The target was a bacterial DUF4325 domain-containing protein.

Target sequence: MGQKTISIFDVVGGKAAVSTEDGERLFETISAFLEKDFDVVLDFANIETLITTFLNAAIGQLYSKYDSPFLRKHLRVRGLQPEDRDRMIKTIERAKEYFKDKENTEKDIREAFDDE

Starting nanobody, numbered sequentially along the chain: QVQLQESGGGLVMTGGSLRLSCAVSGRALSLFSIAWFRQAPGKEREFVSGMDWDTGSTYSADSVKDRFTISRDKTKNTVYLQMNSLKPEDTAVYYCAALLFGDLGDLPREEYYLYWGQGTQVTVSS

Modelled complex:
Amino acid sequence: MGQKTISIFDVVGGKAAVSTEDGERLFETISAFLEKDFDVVLDFANIETLITTFLNAAIGQLYSKYDSPFLRKHLRVRGLQPEDRDRMIKTIERAKEYFKDKENTEKDIREAFDDE
Amino acid sequence: QVQLQESGGGLVMTGGSLRLSCAVSGRALSLFSIAWFRQAPGKEREFVSGMDWDTGSTYSADSVKDRFTISRDKTKNTVYLQMNSLKPEDTAVYYCAALLFGDLGDLPREEYYLYWGQGTQVTVSS
Repeated sequence: MGQKTISIFDVVGGKAAVSTEDGERLFETISAFLEKDFDVVLDFANIETLITTFLNAAIGQLYSKYDSPFLRKHLRVRGLQPEDRDRMIKTIERAKEYFKDKENTEKDIREAFDDE
Repeated sequence: QVQLQESGGGLVMTGGSLRLSCAVSGRALSLFSIAWFRQAPGKEREFVSGMDWDTGSTYSADSVKDRFTISRDKTKNTVYLQMNSLKPEDTAVYYCAALLFGDLGDLPREEYYLYWGQGTQVTVSS
């Protein structure tokens, strides 16, 4: 029910969201709030450089823990520069496909070995 | 990239009907909600009606919910706003917009919308 706003600028300590380390830190912060039943607003104000490496670590990785309907309901995004919007969407799309494909492969392996 | 293009605006008499269309192009539409906003001269832009693209669930402002219906056609990638019993107060530029994530309660929150159309004029005359 409650809502938490995460400033990406504060998480990365500046204008550049470019490292896996910062991405992992953001991922952990988002996850912690989601596990406490908060909705999470990702505020990209003042970010001048935003690259796929960071987004995969921070946002893409969420699809390994949560399904798409859950994330869709509980995340919000604001403050993205126009050139970064498509990059965000592609990151999400690729993460959904990757983890859905990985899950189907694991299910197929389990079913192939399950004689019971 | 998501692109939005409104059409269907025009001049209509009080009590008449009009259907607006929002052609949506782009990828990953299942991540978005699509909504209509409107702005009358000298007024702030206000939420009208919106829907979750994937589920089809809708939410409309109280002032229009008995008269306006939002719908979509996934095969045409188009969202519609059916406006009935139009009043002079409905005169405005109508905008289609796309919101990434969120639920129906977020639809009135203009700051969450990443993509906006250019708008279409609706004029309701006495």

All structures and binding outcomes described here were computed, not measured.

## Mutant 1: F101Y

Phe101, in the nanobody's CDR3, packed against target residues Arg72, Leu75, Val77 and Ile92. The change was predicted to be beneficial, and this mutant became the current lead. Tyr101 kept those contacts, reached Leu71 and hydrogen-bonded to the target's Tyr63, although binder Leu31 lost a backbone hydrogen bond to Arg72. The hydroxyl probably helped anchor the ring in this largely hydrophobic site.

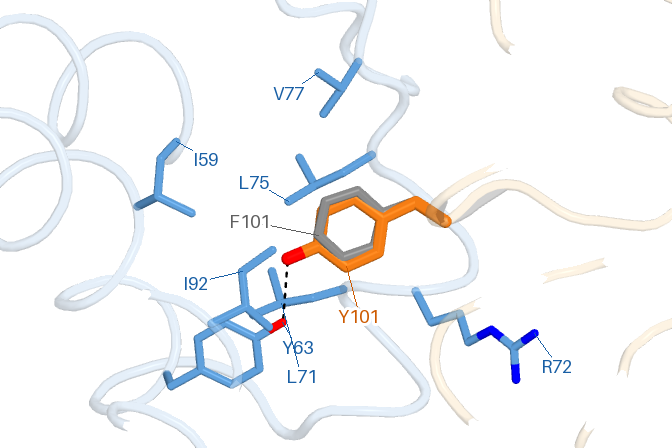
F101Y, with the old side chain in gray, the new one in orange and target residues, including Tyr63, Leu71 and Ile92, in blue. The close-ups each come from a single predicted structure, whose polar contacts are dashed; the description keeps to bonds found in a majority of the models.

## Mutant 2: Y112M

Tyr112 of CDR3 lay against Val41, Arg76 and Arg78 on the target's strands. Methionine was predicted to be strongly deleterious, and no reliable binding pose emerged. A flexible chain may be a poor substitute for a flat ring resting against arginines.

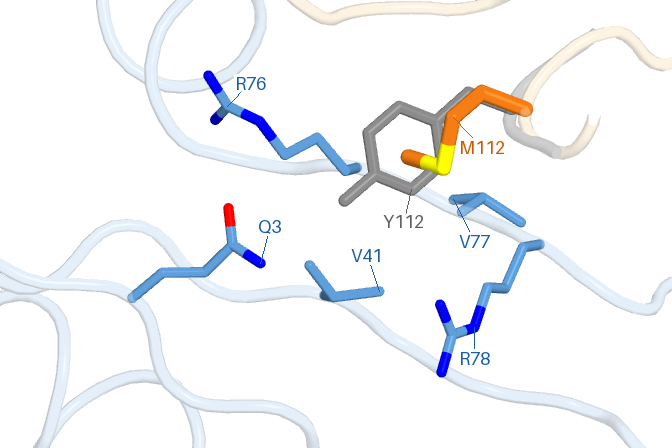
Y112M beside target Val41, Arg76 and Arg78.

## Mutant 3: L114Y

Leu114, also in CDR3, hydrogen-bonded through its backbone to Arg85 on a target helix. The prediction for tyrosine was strongly deleterious, with no dependable placement of the nanobody. A backbone bond does not explain a side-chain preference, but the ring may have fitted poorly.

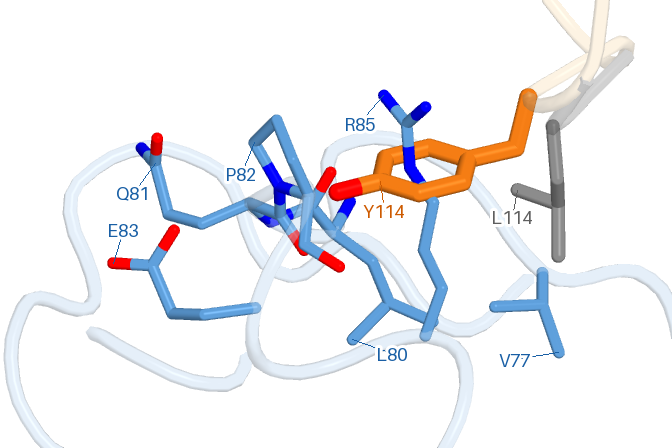
L114Y laid onto the earlier design's pose, near target Val77, Leu80 and Arg85.

## Mutant 4: L114E

An acid next replaced Leu114, the backbone partner of the target's Arg85. This change was predicted to be strongly deleterious and left the pose uncertain. Despite the nearby positive charge, the position appeared to prefer a nonpolar, aliphatic side chain.

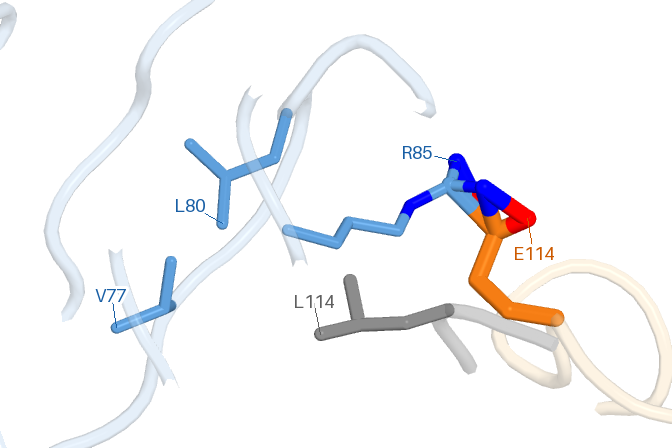
L114E near target Val77, Leu80 and Arg85.

## Mutant 5: Y101L

Tyr101 bonded to the target's Tyr63 and packed against Leu71, Arg72, Leu75, Val77 and Ile92. Leucine was predicted to be neutral, and the current lead kept tyrosine. Leu101 touched only Arg72 and Leu75, and binder Leu100 left Ile92. New packing of binder Arg27 on Lys90 and Leu114 on Arg85 may have compensated, so the bond to Tyr63 seemed dispensable.

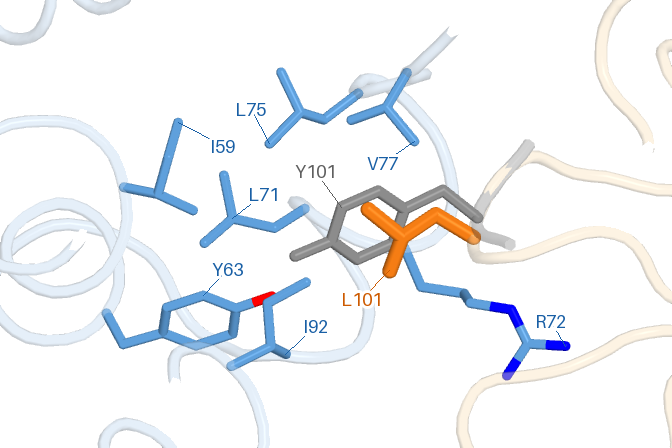
Y101L among target Tyr63, Leu71, Arg72, Leu75, Val77 and Ile92.

## Mutant 6: L100M

Leu100 in CDR3 rested on the target's helical Ile89 and Ile92. Methionine proved strongly deleterious in the prediction, which gave no trustworthy complex. Both residues are hydrophobic, so leucine's compact, branched shape may have been what mattered.

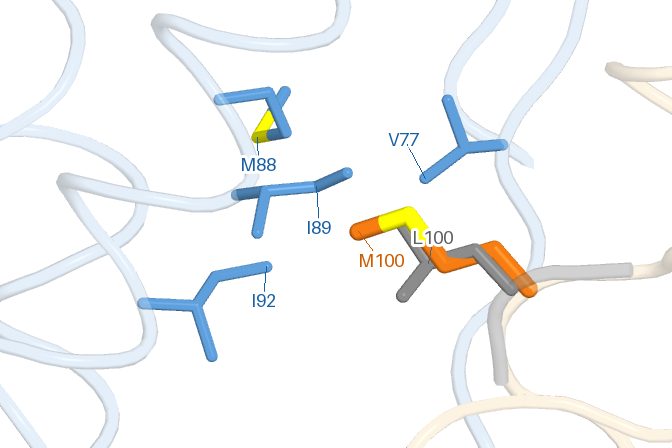
L100M near target Val77, Met88, Ile89 and Ile92.

## Mutant 7: Y112G

This change removed the binder side chain that covered the target's Val41, Arg76 and Arg78. It was predicted to be strongly deleterious, and the pose became unreliable. Glycine offers nothing to pack against the strands and may also have loosened the loop.

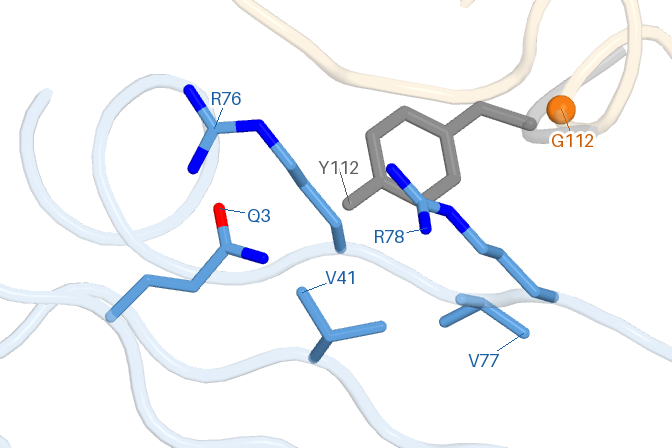
Y112G facing target Val41, Arg76 and Arg78.

## Mutant 8: Y101A

Alanine replaced Tyr101, which spanned the target site from Tyr63 to Ile92. A strongly deleterious effect was predicted, with no well-defined binding mode. Leucine had been tolerated, but a methyl group probably left too much of the site empty.

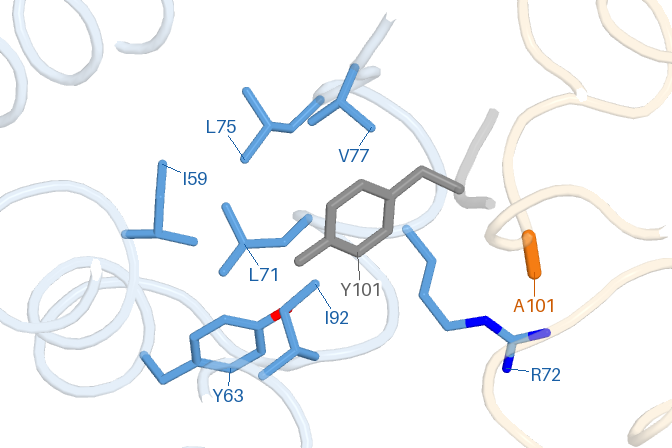
Y101A among target Tyr63, Leu71, Leu75, Val77 and Ile92.

## Mutant 9: Y112T

Threonine took the place of the binder ring lying on the target's Val41, Arg76 and Arg78. It was predicted to be strongly deleterious and yielded no credible pose. With methionine, glycine and threonine all faring poorly, the broad aromatic face seemed the likeliest requirement.

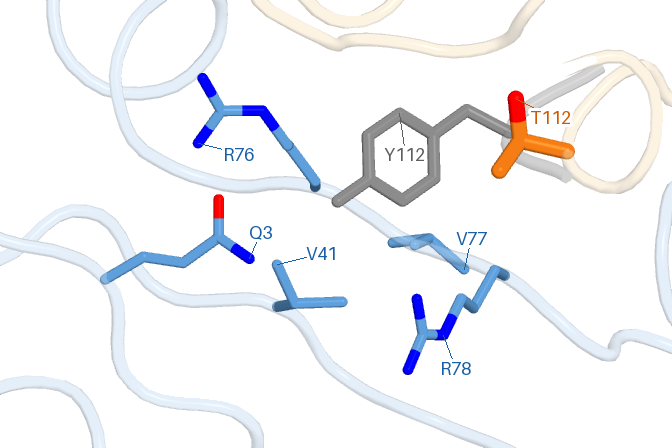
Y112T opposite target Val41, Arg76 and Arg78.

## Mutant 10: L104V

Leu104 sat in CDR3 without any persistent target contact. Valine was predicted to be strongly beneficial, making this mutant the current lead. Val104 made no lasting contact either, but binder Leu31 regained its backbone hydrogen bond to the target's Arg72. The contacts explain little of so large a gain; the shorter, beta-branched residue may have favored the loop's bound shape.

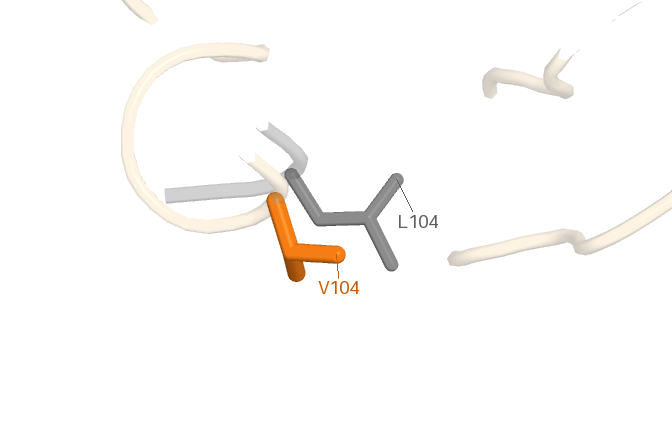
L104V, with no target residue close enough to be drawn.

## Mutant 11: Y101F

In the current lead, Tyr101 still bonded to the target's Tyr63 and packed on Leu71, Arg72, Leu75, Val77 and Ile92. Restoring phenylalanine was predicted to be strongly deleterious. Phe101 lost Tyr63 and Leu71, while binder Leu31, Leu100 and Asp103 lost packing on Lys96, Ile92 and Lys73, respectively. Since leucine had managed without a hydroxyl, the group may matter specifically for seating an aromatic ring.

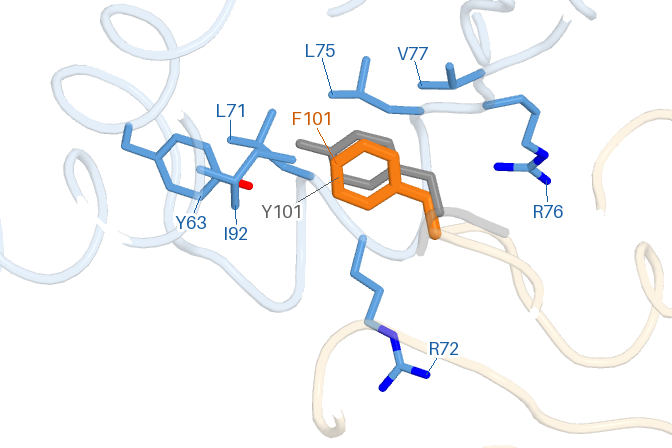
Y101F among target Tyr63, Leu71, Arg72, Leu75, Val77 and Ile92.

## Mutant 12: L31D

Leu31 of CDR1 made a backbone hydrogen bond to the target's Arg72 and touched Ile89, Ile92 and Lys96. Aspartate was predicted to be beneficial and was carried forward in the current lead. Asp31 kept the backbone bond and formed a salt bridge with Lys96. Elsewhere, binder Leu114 gained contact with Ile89 and Leu100 left Ile92. The charge pair apparently outweighed the lost hydrophobic packing.

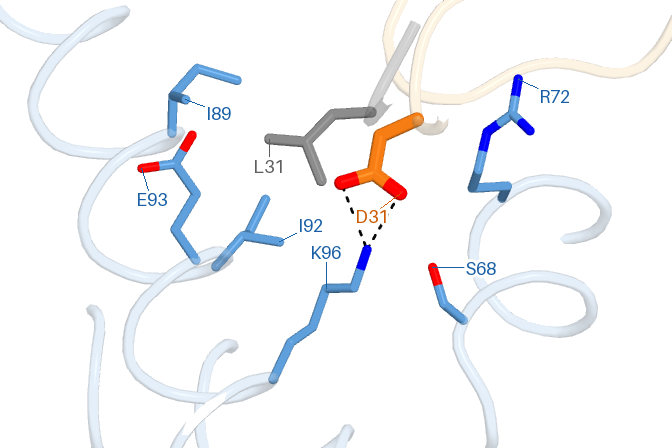
L31D near target Arg72, Ile89, Ile92, Glu93 and Lys96.

## Mutant 13: D52Q

Asp52 in CDR2 formed a salt bridge with the target's Arg72. For glutamine, the predicted effect was strongly deleterious. Gln52 found no stable partner, and binder Asp54 paired with Arg72 instead. Binder Asp31 lost its bond to Arg72 and approached the like-charged Glu93, while Leu114 and Tyr115 also lost contacts. Removing the charge seemed to shift the wider interface.

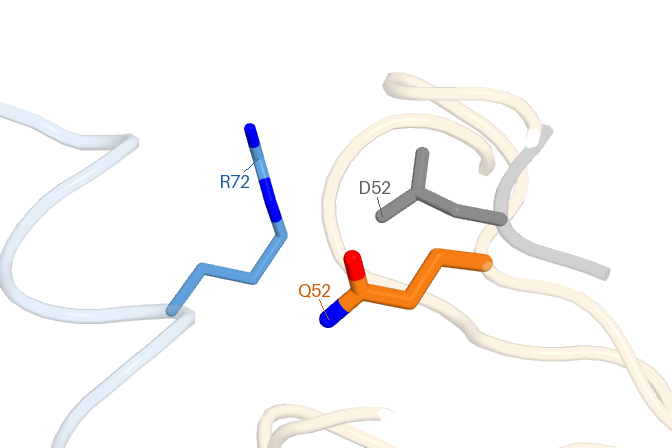
D52Q beside target Arg72.

## Mutant 14: F32D

Phe32 of CDR1 packed on the target's Ile89. Aspartate was predicted to be strongly deleterious, and the nanobody could not be placed with confidence. Unlike its neighbor at 31, this acid would probably have faced a hydrophobic surface without a good charge partner.

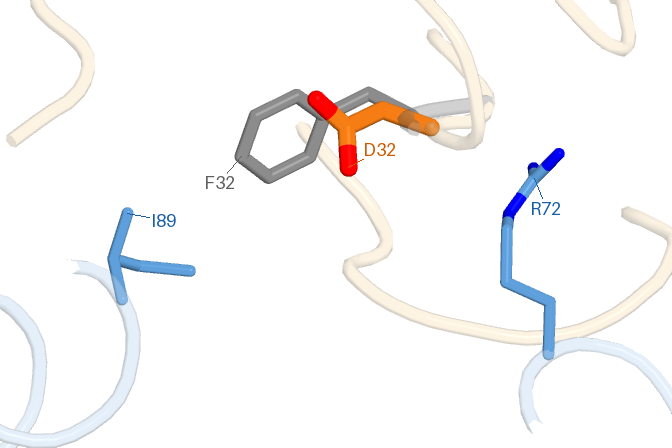
F32D laid onto the earlier design's pose, near target Arg72 and Ile89.

## Mutant 15: D52R

This change reversed the charge of Asp52, the salt-bridge partner of the target's Arg72. The prediction was strongly deleterious. Arg52 sat near Arg72, presumably repelling it, and binder Asp31 again lost its backbone bond there. Neither the substitute bridge from binder Asp54 nor new contacts between Ala28 and the target's Glu93 made up the loss, suggesting that the acid was needed at 52 itself.

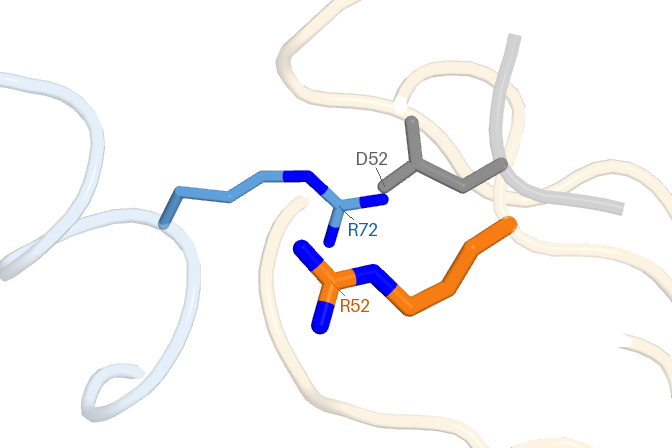
D52R beside target Arg72.

## Mutant 16: L100W

In the current lead, Leu100 engaged the target through a backbone hydrogen bond to Arg72. Tryptophan was predicted to be strongly deleterious. Trp100 packed on Val77, Met88, Ile89 and Ile92, but binder Tyr101 lost Val77 and Ile92, and Tyr115 lost its bond to the Arg85 backbone. The indole apparently competed with its neighbor for the same surface. As with methionine, hydrophobicity did not seem to replace leucine's shape.

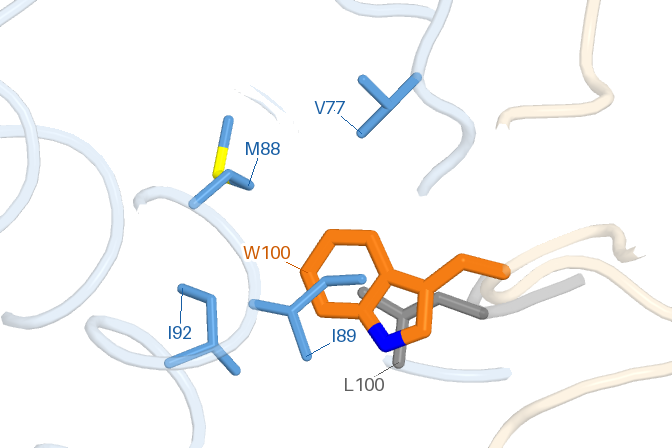
L100W against target Val77, Met88, Ile89 and Ile92.

## Mutant 17: G102S

Gly102 in CDR3 made a backbone-to-backbone hydrogen bond with the target's Arg72. Serine was predicted to be strongly deleterious, leaving no convincing pose. So close an approach may leave no room for a side chain, or may require backbone angles that favor glycine.

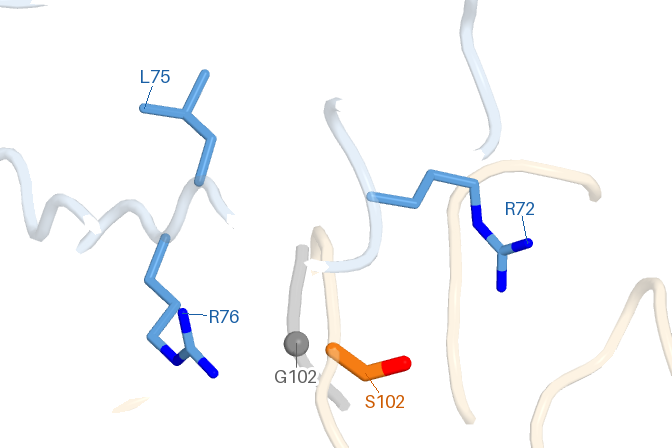
G102S near target Arg72, Leu75 and Arg76.

## The final design

The best design carried L31D/F101Y/L104V. It was predicted to bind far better than the starting nanobody, with a confidently modelled interface.

Final sequence: QVQLQESGGGLVMTGGSLRLSCAVSGRALSDFSIAWFRQAPGKEREFVSGMDWDTGSTYSADSVKDRFTISRDKTKNTVYLQMNSLKPEDTAVYYCAALLYGDVGDLPREEYYLYWGQGTQVTVSS

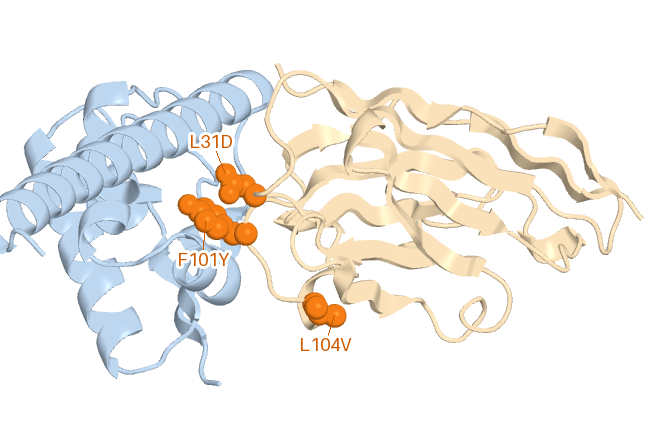
The final complex, with the target in pale blue, the binder in pale orange and the changed side chains as orange spheres.

## What the target wants from a binder

The predictions favored a binder organized around the target's Arg72, which paired with Asp52 and bonded to the backbone at binder positions 31, 100 and 102. They favored an acid at 52, glycine at 102 and aspartate at 31 to meet the target's Lys96.

The adjoining hydrophobic site favored tyrosine at binder position 101, with leucine comparable in an earlier lead. The other preferences were leucine at 100 and 114, Phe32 against the target's Ile89, Tyr112 over its Arg76 and Arg78, and valine at 104, away from direct contact. Binder Arg27, Asp106 and Tyr115 made polar contacts with Glu93, Arg76 and Asp86, respectively, but were never varied.

The predictions argued against removing or reversing the charge at 52, placing acids at 32 or 114, and losing the ring at 112. They also disfavored alanine or phenylalanine at 101, serine at 102, and larger side chains at 100 or 114, even when, as with Trp100, the new residue touched more of the target.